Substitutions in an antibody Fv against an Artemisia annua reverse transcriptase domain protein

The surface this antibody covers is a patch of helices and adjoining loops, with a mix of charged, polar and hydrophobic side chains. It belongs to an Artemisia annua protein annotated as "Reverse transcriptase domain, Reverse transcriptase zinc-binding domain protein", and the sequence here may be just one domain of it. All structures and binding changes below are computed predictions, not lab measurements.

Target: MRCSLCNSCLDSHTHLFFNCNYAERIWSALKRKIFATDLPLNWEDLVNAMATRFKNRNIRSVVSKIVFGAGVYYIWQERKKRHFTSEKRPAEDLLETILESVKTRLMSIRVINSPHVNNVAKEWDIKFHNVHSSKTMLNTVQ

Starting design: VH: QVQLQQPGAEVVKPGASVRLSCKASGYTFTDYDMNWVKQRPGQGLEWIGNIYPGDGETNHNEKFKSKATLTADTSSSTAYMQLSSLTSDDSAVYYCAREDDYTPAMDYWGQGTTLTVSS VL: DVQMTQSPASLSVSVGETVTITCRASENIYGNLAWYQQKQGKSPQLLVYAASRLAAGVPSRFSGSGSGTQYSLKINSLQSEDFGSYYCQHYTKNSSTFGSGTKLEIK

Modelled complex:
Amino acid sequence: MRCSLCNSCLDSHTHLFFNCNYAERIWSALKRKIFATDLPLNWEDLVNAMATRFKNRNIRSVVSKIVFGAGVYYIWQERKKRHFTSEKRPAEDLLETILESVKTRLMSIRVINSPHVNNVAKEWDIKFHNVHSSKTMLNTVQ
Amino acid sequence: QVQLQQPGAEVVKPGASVRLSCKASGYTFTDYDMNWVKQRPGQGLEWIGNIYPGDGETNHNEKFKSKATLTADTSSSTAYMQLSSLTSDDSAVYYCAREDDYTPAMDYWGQGTTLTVSS
Amino acid sequence: DVQMTQSPASLSVSVGETVTITCRASENIYGNLAWYQQKQGKSPQLLVYAASRLAAGVPSRFSGSGSGTQYSLKINSLQSEDFGSYYCQHYTKNSSTFGSGTKLEIK
């Protein structure tokens, strides 16, 4: 079955994320938002990198996982939508939707100020819900 | 400037315990893993374990689970490794080394502590 | 546990030659591999991370490559300061394994 995003290649996980020009535009932009432009080019290695390179309580890890999950979700959603409807979003519009979804999610997490937290806040143009002490907060990110 | 400061040498008797220190400066101590690595004279590198000072979580090489206890004092930016029940096999250089999530590799190393276990 | 087989164990070469050191993993390690240089009497220093990314300040004559179970470190136009020991390392968030090392000696 041909990929519904680009209509040129046989569909696969690797095609969905790397060999499809539509998806590649989105992933290039998302990788820049997490400063991880050298991530692997095939699905298996990329999934492993996300699982093995990032810790759960570090702000950079949390951002990387949220961005990756949102990218997967919205690209898959657009692919299904094109398969079952005549509606198509340009890659730039889908990217904007992904970035707004991630931004909203990031504003809901609780953080303790750190240089990394400040850098993420600046990159995403957001203000985090800051707490002053990690002693009393179970889901606080640094 | 990132620095990891370790004492140069420790001499201890068999059967005793020792606590090795690694004092970090030039970066946010709680944001990076601290690894400990063993190197016997003329031999290769052996990973002992790590600690994430931000939450105190540790991981160990199975070989060292009962030998090494890893802790961190965030108020002094110092990581510690306690080695117990020392034998001559524990005589080695012990390094601490920082690791970053984005570059999950040991980008800065201490100069090492030479541990000598002798009667 | 992932086992790392590093080869050769030692290599005698002249300044100006090109050297390749290899590291083979017992299973797919997904590019989670670093290379370190240790000069005699010194601590190790990071050369390459994520299989192919050069660490800051590392000369461009060093390069890493590989995927799956097979990885290589290449040193083009060897310099006199490049002699020492080299180690590969497989890493995850929970564990790390070093290769046995390669001693690079002047011929």

Numbering runs sequentially along each chain, with no antibody scheme. Binder residues carry VH or VL, and all others belong to the target.

The first variant is VH Asp31Ile + VL Tyr30Phe, in CDR-H1 and CDR-L1. The starting design cannot be placed reliably on the target, so the old contacts are unknown. Predicted affinity increases greatly. VH Ile31 rests against His116 and Gln142, and VL Phe30 against Glu44 and Asn48. Less polar side chains may settle more easily on these surfaces, though neither substitution can be credited alone. Both are kept.

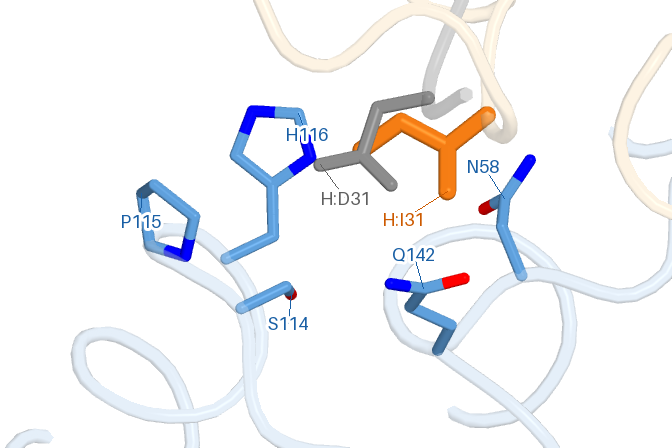
VH Asp31Ile near Pro115, His116 and Gln142, with the old side chain gray, the new one orange and target residues blue. Only one of the repeated predictions is pictured each time, with dashes for its possible hydrogen bonds; the discussion ignores those that don't recur across predictions.

Next is VH Asp33Asn in CDR-H1, where the aspartate forms a salt bridge with Lys55. This is predicted to strengthen binding and is carried forward. The asparagine hydrogen-bonds to Asn56. VH Tyr52 gains a hydrogen bond to Asn58, VH Asp101 meets Asn56 and VL Asn32 meets Thr52, while VH Tyr32 loses its bond to His116. The neutral amide may let the surrounding loops fit better, outweighing the lost charge pair.

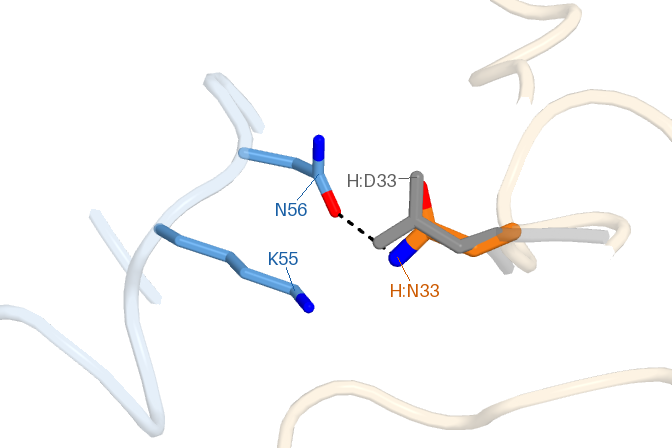
VH Asp33Asn beside Lys55 and Asn56.

VL Asn32Tyr replaces a CDR-L1 residue that hydrogen-bonds to Asn48 and lies against Thr52. In silico, it underperforms the best design so far by a wide margin. The tyrosine only grazes Asp45, Asn48, Ala49, Thr52 and Arg53, suggesting that a bulky ring is a poor trade for a short, well-placed amide. The asparagine stays.

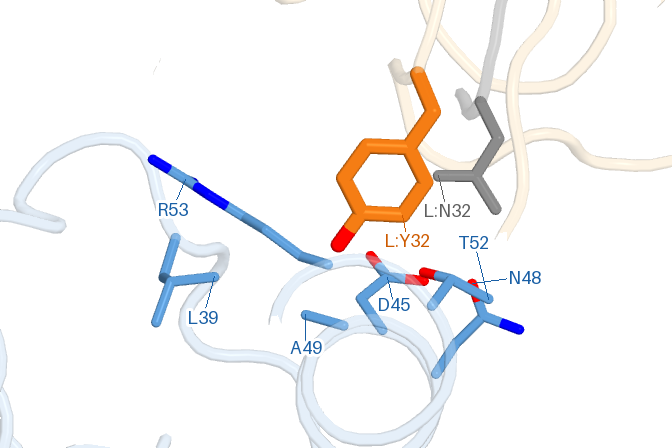
VL Asn32Tyr among Asp45, Asn48, Ala49, Thr52 and Arg53.

In CDR-H3, VH Pro104Asp changes a proline that sits against the target's Arg53. Predicted affinity decreases sharply, and the variant is dropped. An acid near an arginine looks attractive, but no reliable binding arrangement emerges. The proline's rigidity may be holding the loop in shape.

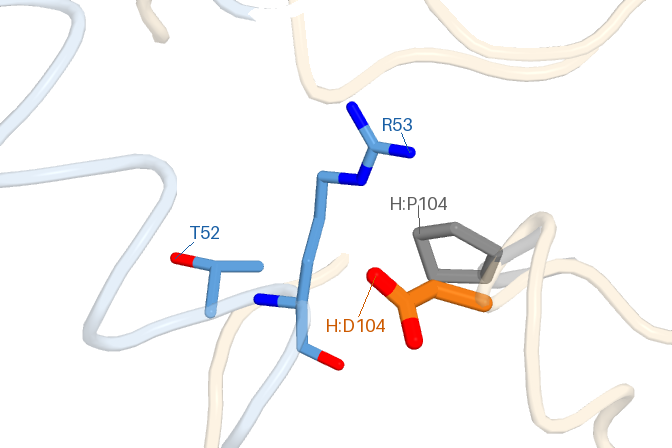
VH Pro104Asp overlaid on the earlier design's pose, near Thr52 and Arg53.

VH Ile31Val + VH Tyr52Pro + VL Phe30Arg alters three loops. VH Ile31 touches His116 and Gln142, VH Tyr52 in CDR-H2 touches Asn56 and hydrogen-bonds to Asn58, and VL Phe30 now lies against Asp45 and Asn48. The combination is predicted to weaken binding greatly and is discarded. The Fv has no dependable placement, plausibly because three packing surfaces change at once, but their effects cannot be separated.

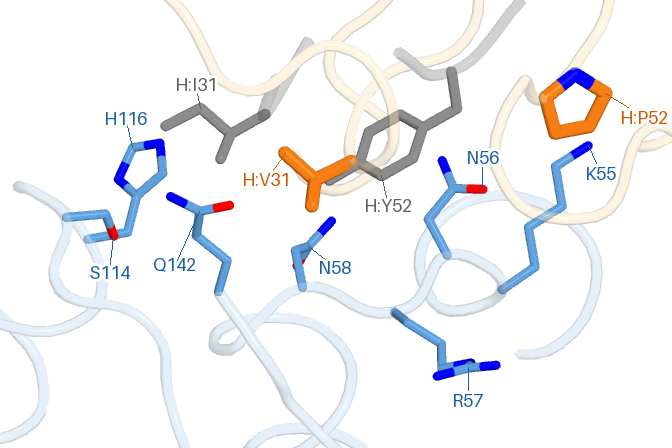
VH Ile31Val and VH Tyr52Pro with Asn56, Asn58, His116 and Gln142.

VH Tyr102Pro replaces a CDR-H3 tyrosine that packs against Phe35, Phe54 and Arg60 and hydrogen-bonds to Ser64 and the Ile34 backbone. The variant badly underperforms in silico, so the tyrosine remains. Proline keeps only the Phe54 contact. The VH Asp100 salt bridge to Arg60 also goes, as do the contacts of VH Tyr52 with Asn58 and VH Asp101 with Asn56. Removing the aromatic ring while constraining the backbone probably unseats the loop.

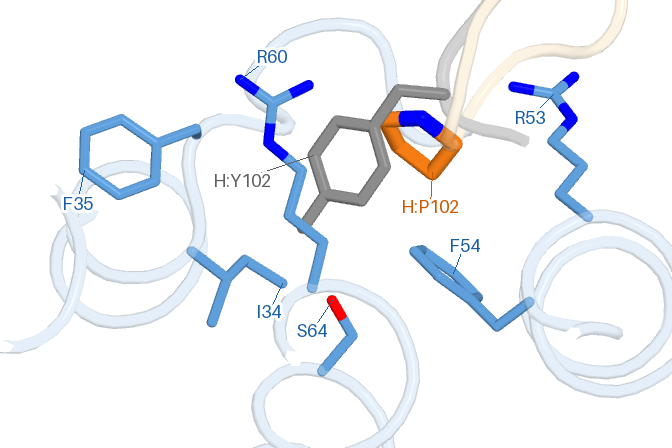
VH Tyr102Pro with Ile34, Phe35, Phe54, Arg60 and Ser64.

In CDR-H1, VH Thr30Lys swaps out a threonine that hydrogen-bonds to Gln142. A large decrease in predicted affinity follows, and the threonine is retained. The modelled complex is too uncertain to read, but a long, charged lysine may be unable to reproduce the hydroxyl's short-range bond.

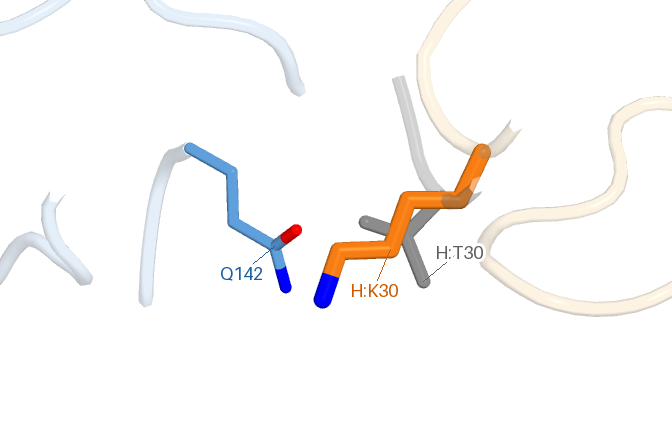
VH Thr30Lys beside Gln142.

VH Tyr102Glu puts an acid where the ring meets Phe35, Phe54 and Arg60. It is predicted to weaken binding severely and is not kept. No clear docking remains. Glutamate could in principle pair with Arg60, but it probably cannot replace the ring's broad packing.

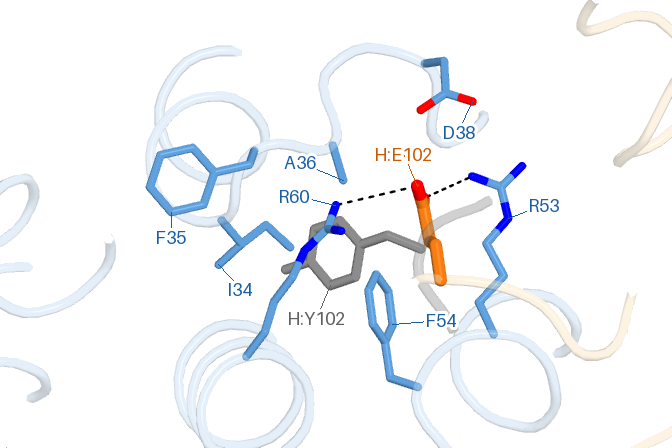
VH Tyr102Glu with Phe35, Asp38, Phe54 and Arg60.

VH Asn33Asp + VH Tyr102Gln changes that same tyrosine and reverts the asparagine that bonds to Asn56. Predicted affinity decreases, and the pair is set aside. VH Asp33 regains the Lys55 salt bridge and also bonds to Asn56, while VH Gln102 touches Arg60 and makes a backbone hydrogen bond with Arg53. VH Asp101 trades Asn56 for a salt bridge to Arg60 and a bond to Ser61. These polar gains seem not to repay the lost aromatic packing, although the reversion may contribute too.

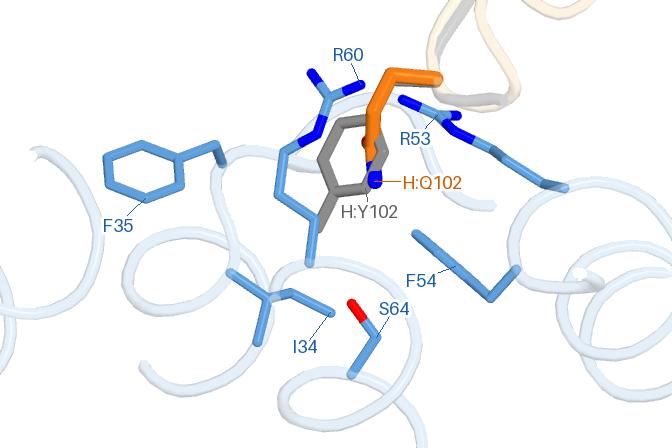
VH Tyr102Gln with Phe35, Arg53, Phe54 and Arg60.

VH Asn33Leu + VL Asn32Pro replaces the amides that hydrogen-bond to Asn56 and Asn48, respectively. This variant heavily underperforms in silico and is dropped. Its position on the target is unresolved. Neither new side chain can hydrogen-bond, which is a likely cost, though either substitution could dominate.

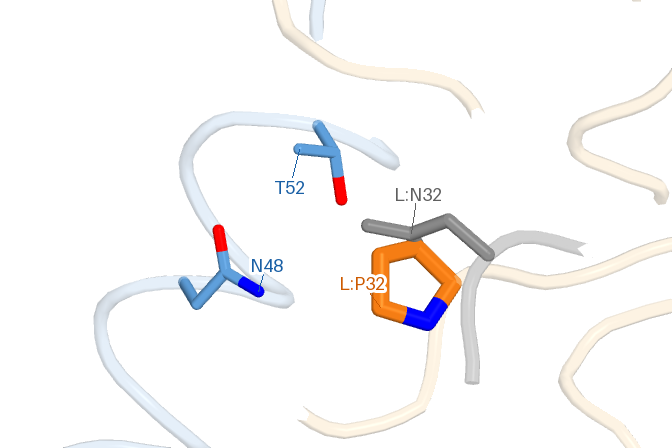
VL Asn32Pro beside Asn48 and Thr52.

VH Tyr32Gln changes a CDR-H1 residue that only brushes His116. The substitution is predicted to weaken binding, so the tyrosine stays. Glutamine makes no lasting target contact, and its neighbours rearrange: VH Ile31 picks up Asn58, VH Tyr52 shifts its bond from Asn58 to the Arg57 backbone, VH Asp101 leaves Asn56, and VH Tyr102 loses its bond to Ile34. The ring may serve mainly to position the surrounding loops.

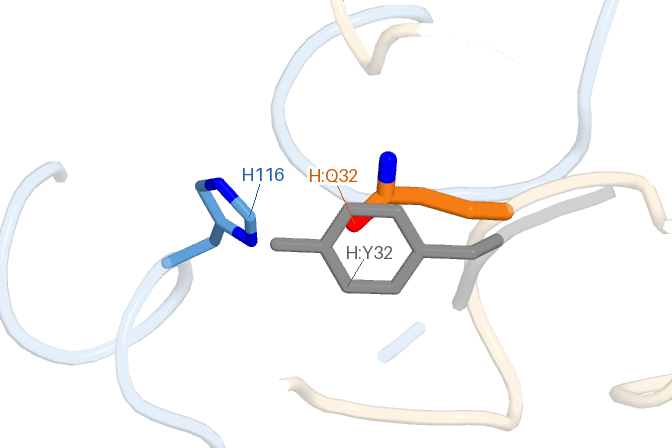
VH Tyr32Gln beside His116.

VH Gly54Thr adds a side chain at a CDR-H2 position with no consistent target contact. Here predicted affinity decreases, and glycine is retained. Threonine just reaches Gln142. VH Tyr102 gains Ala36 but loses its Ser64 bond, and VL Phe30 loses Asp45. These small shifts do not clearly explain the result.

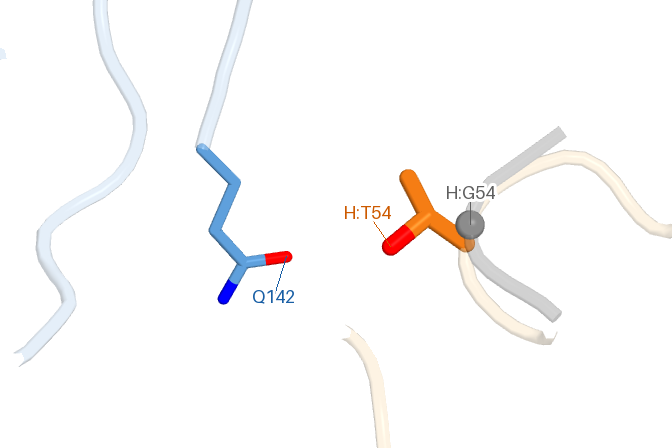
VH Gly54Thr beside Gln142.

VL Arg53Asn + VL Lys93Asp replaces a CDR-L2 arginine lying against Asp38 and a CDR-L3 lysine lying against Lys55. The pair is predicted to weaken binding substantially and is discarded. There is no trustworthy complex to inspect. Making VL more negative might be unfavorable near Asp38, Glu44 and Asp45, but that is conjecture.

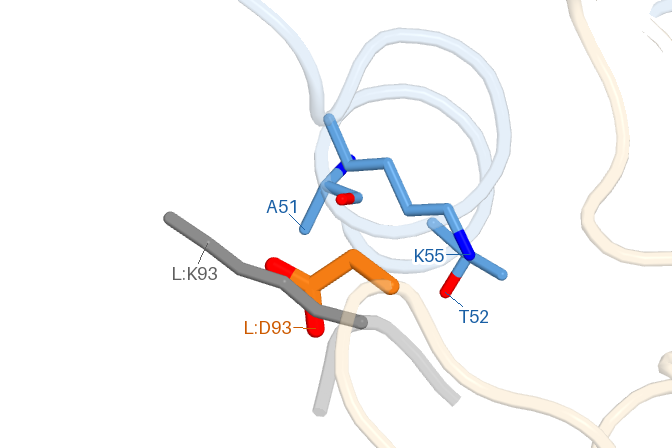
VL Lys93Asp overlaid on the earlier design's pose, near Ala51, Thr52 and Lys55.

VH Asp100Thr replaces the CDR-H3 aspartate that pairs with Arg60. Predicted affinity decreases steeply, leaving the best design so far unchanged. The Fv finds no convincing placement. Losing the salt bridge without compensation may be responsible, or the branched threonine may suit the loop poorly.

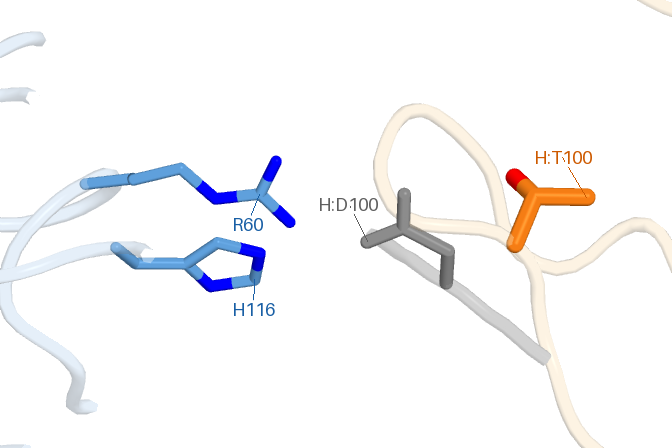
VH Asp100Thr overlaid on the earlier design's pose, near Arg60 and His116.

VH Asp100Ser + VH Thr103Lys + VL Arg53Ser changes that same aspartate, a CDR-H3 threonine with no stable target contact, and the VL arginine that touches Asp38. It outperforms the best design so far in silico, and all three are kept. Neither serine holds a target contact, but VH Lys103 forms a salt bridge with Asp38, despite lying near the target's positive Arg53. VH Tyr102 gives up Ile34, Phe35 and Ser64, gaining packing against Ala36 and Asp38 and a hydrogen bond to the latter. The Arg60 salt bridge is therefore dispensable in this setting, perhaps because CDR-H3 now anchors on Asp38. No single substitution can take the credit.

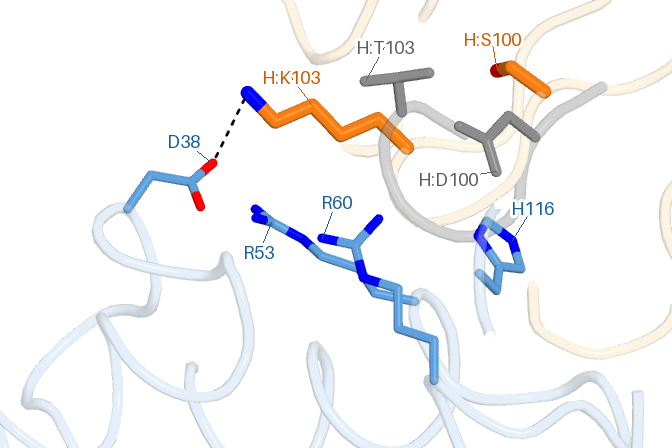
VH Asp100Ser and VH Thr103Lys with Asp38, Arg53, Arg60 and His116.

VH Ile31Ser + VH Asp55Met + VH Lys103Tyr replaces the isoleucine against His116 and Gln142, a CDR-H2 aspartate paired with Arg57, and the lysine paired with Asp38. The result is a large decrease in predicted affinity, and none is kept. The binding arrangement becomes uncertain, plausibly because two salt bridges and a hydrophobic side chain go together.

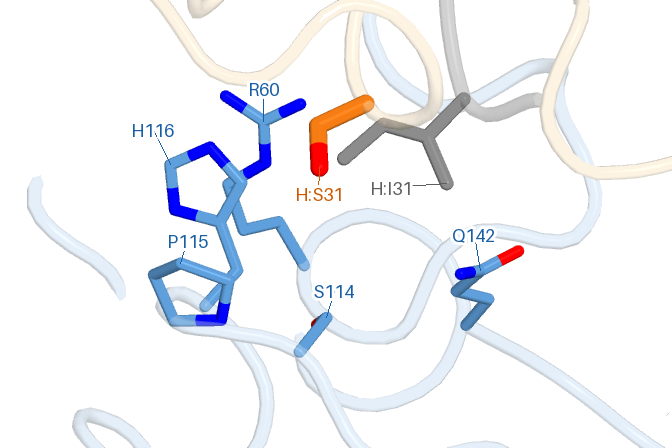
VH Ile31Ser near Pro115, His116 and Gln142.

The best design overall is VH Asp31Ile + VH Asp33Asn + VH Asp100Ser + VH Thr103Lys + VL Tyr30Phe + VL Arg53Ser. It far outperforms the start in silico, and its interface is confidently predicted.

Final design: VH: QVQLQQPGAEVVKPGASVRLSCKASGYTFTIYNMNWVKQRPGQGLEWIGNIYPGDGETNHNEKFKSKATLTADTSSSTAYMQLSSLTSDDSAVYYCARESDYKPAMDYWGQGTTLTVSS VL: DVQMTQSPASLSVSVGETVTITCRASENIFGNLAWYQQKQGKSPQLLVYAASSLAAGVPSRFSGSGSGTQYSLKINSLQSEDFGSYYCQHYTKNSSTFGSGTKLEIK

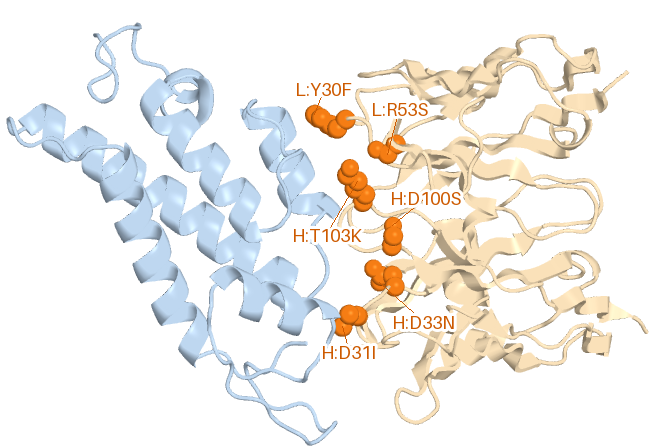
The final complex, with the target pale blue, the binder pale orange and side chains that differ from the start as orange spheres.

Against this target, the predictions favor a tyrosine at VH 102, packing against Ala36, Asp38, Arg53, Phe54 and Arg60, and hydrophobic side chains on either flank: VH Ile31 at His116 and Gln142, and VL Phe30 at Glu44, Asp45 and Asn48. Short polar residues supply hydrogen bonds, from VH Thr30 to Gln142, VH Asn33 to Asn56, VH Asp101 to Asn58 and His116, and VL Asn32 to Asn48. The favored design pairs VH Asp55 with Arg57, VH Glu99 with Lys55 and VH Lys103 with Asp38, the last alongside serines at VH 100 and VL 53.

The predictions also favor keeping VH Tyr32, VH Gly54 and VH Pro104, which may shape the loops, and, on weaker evidence, VH Tyr52 against Asn56 and Arg57. They argue against removing the ring at VH 102, putting bulky residues at VH 30 or VL 32, placing threonine at VH 100, or adding an acid simply because a target arginine is nearby.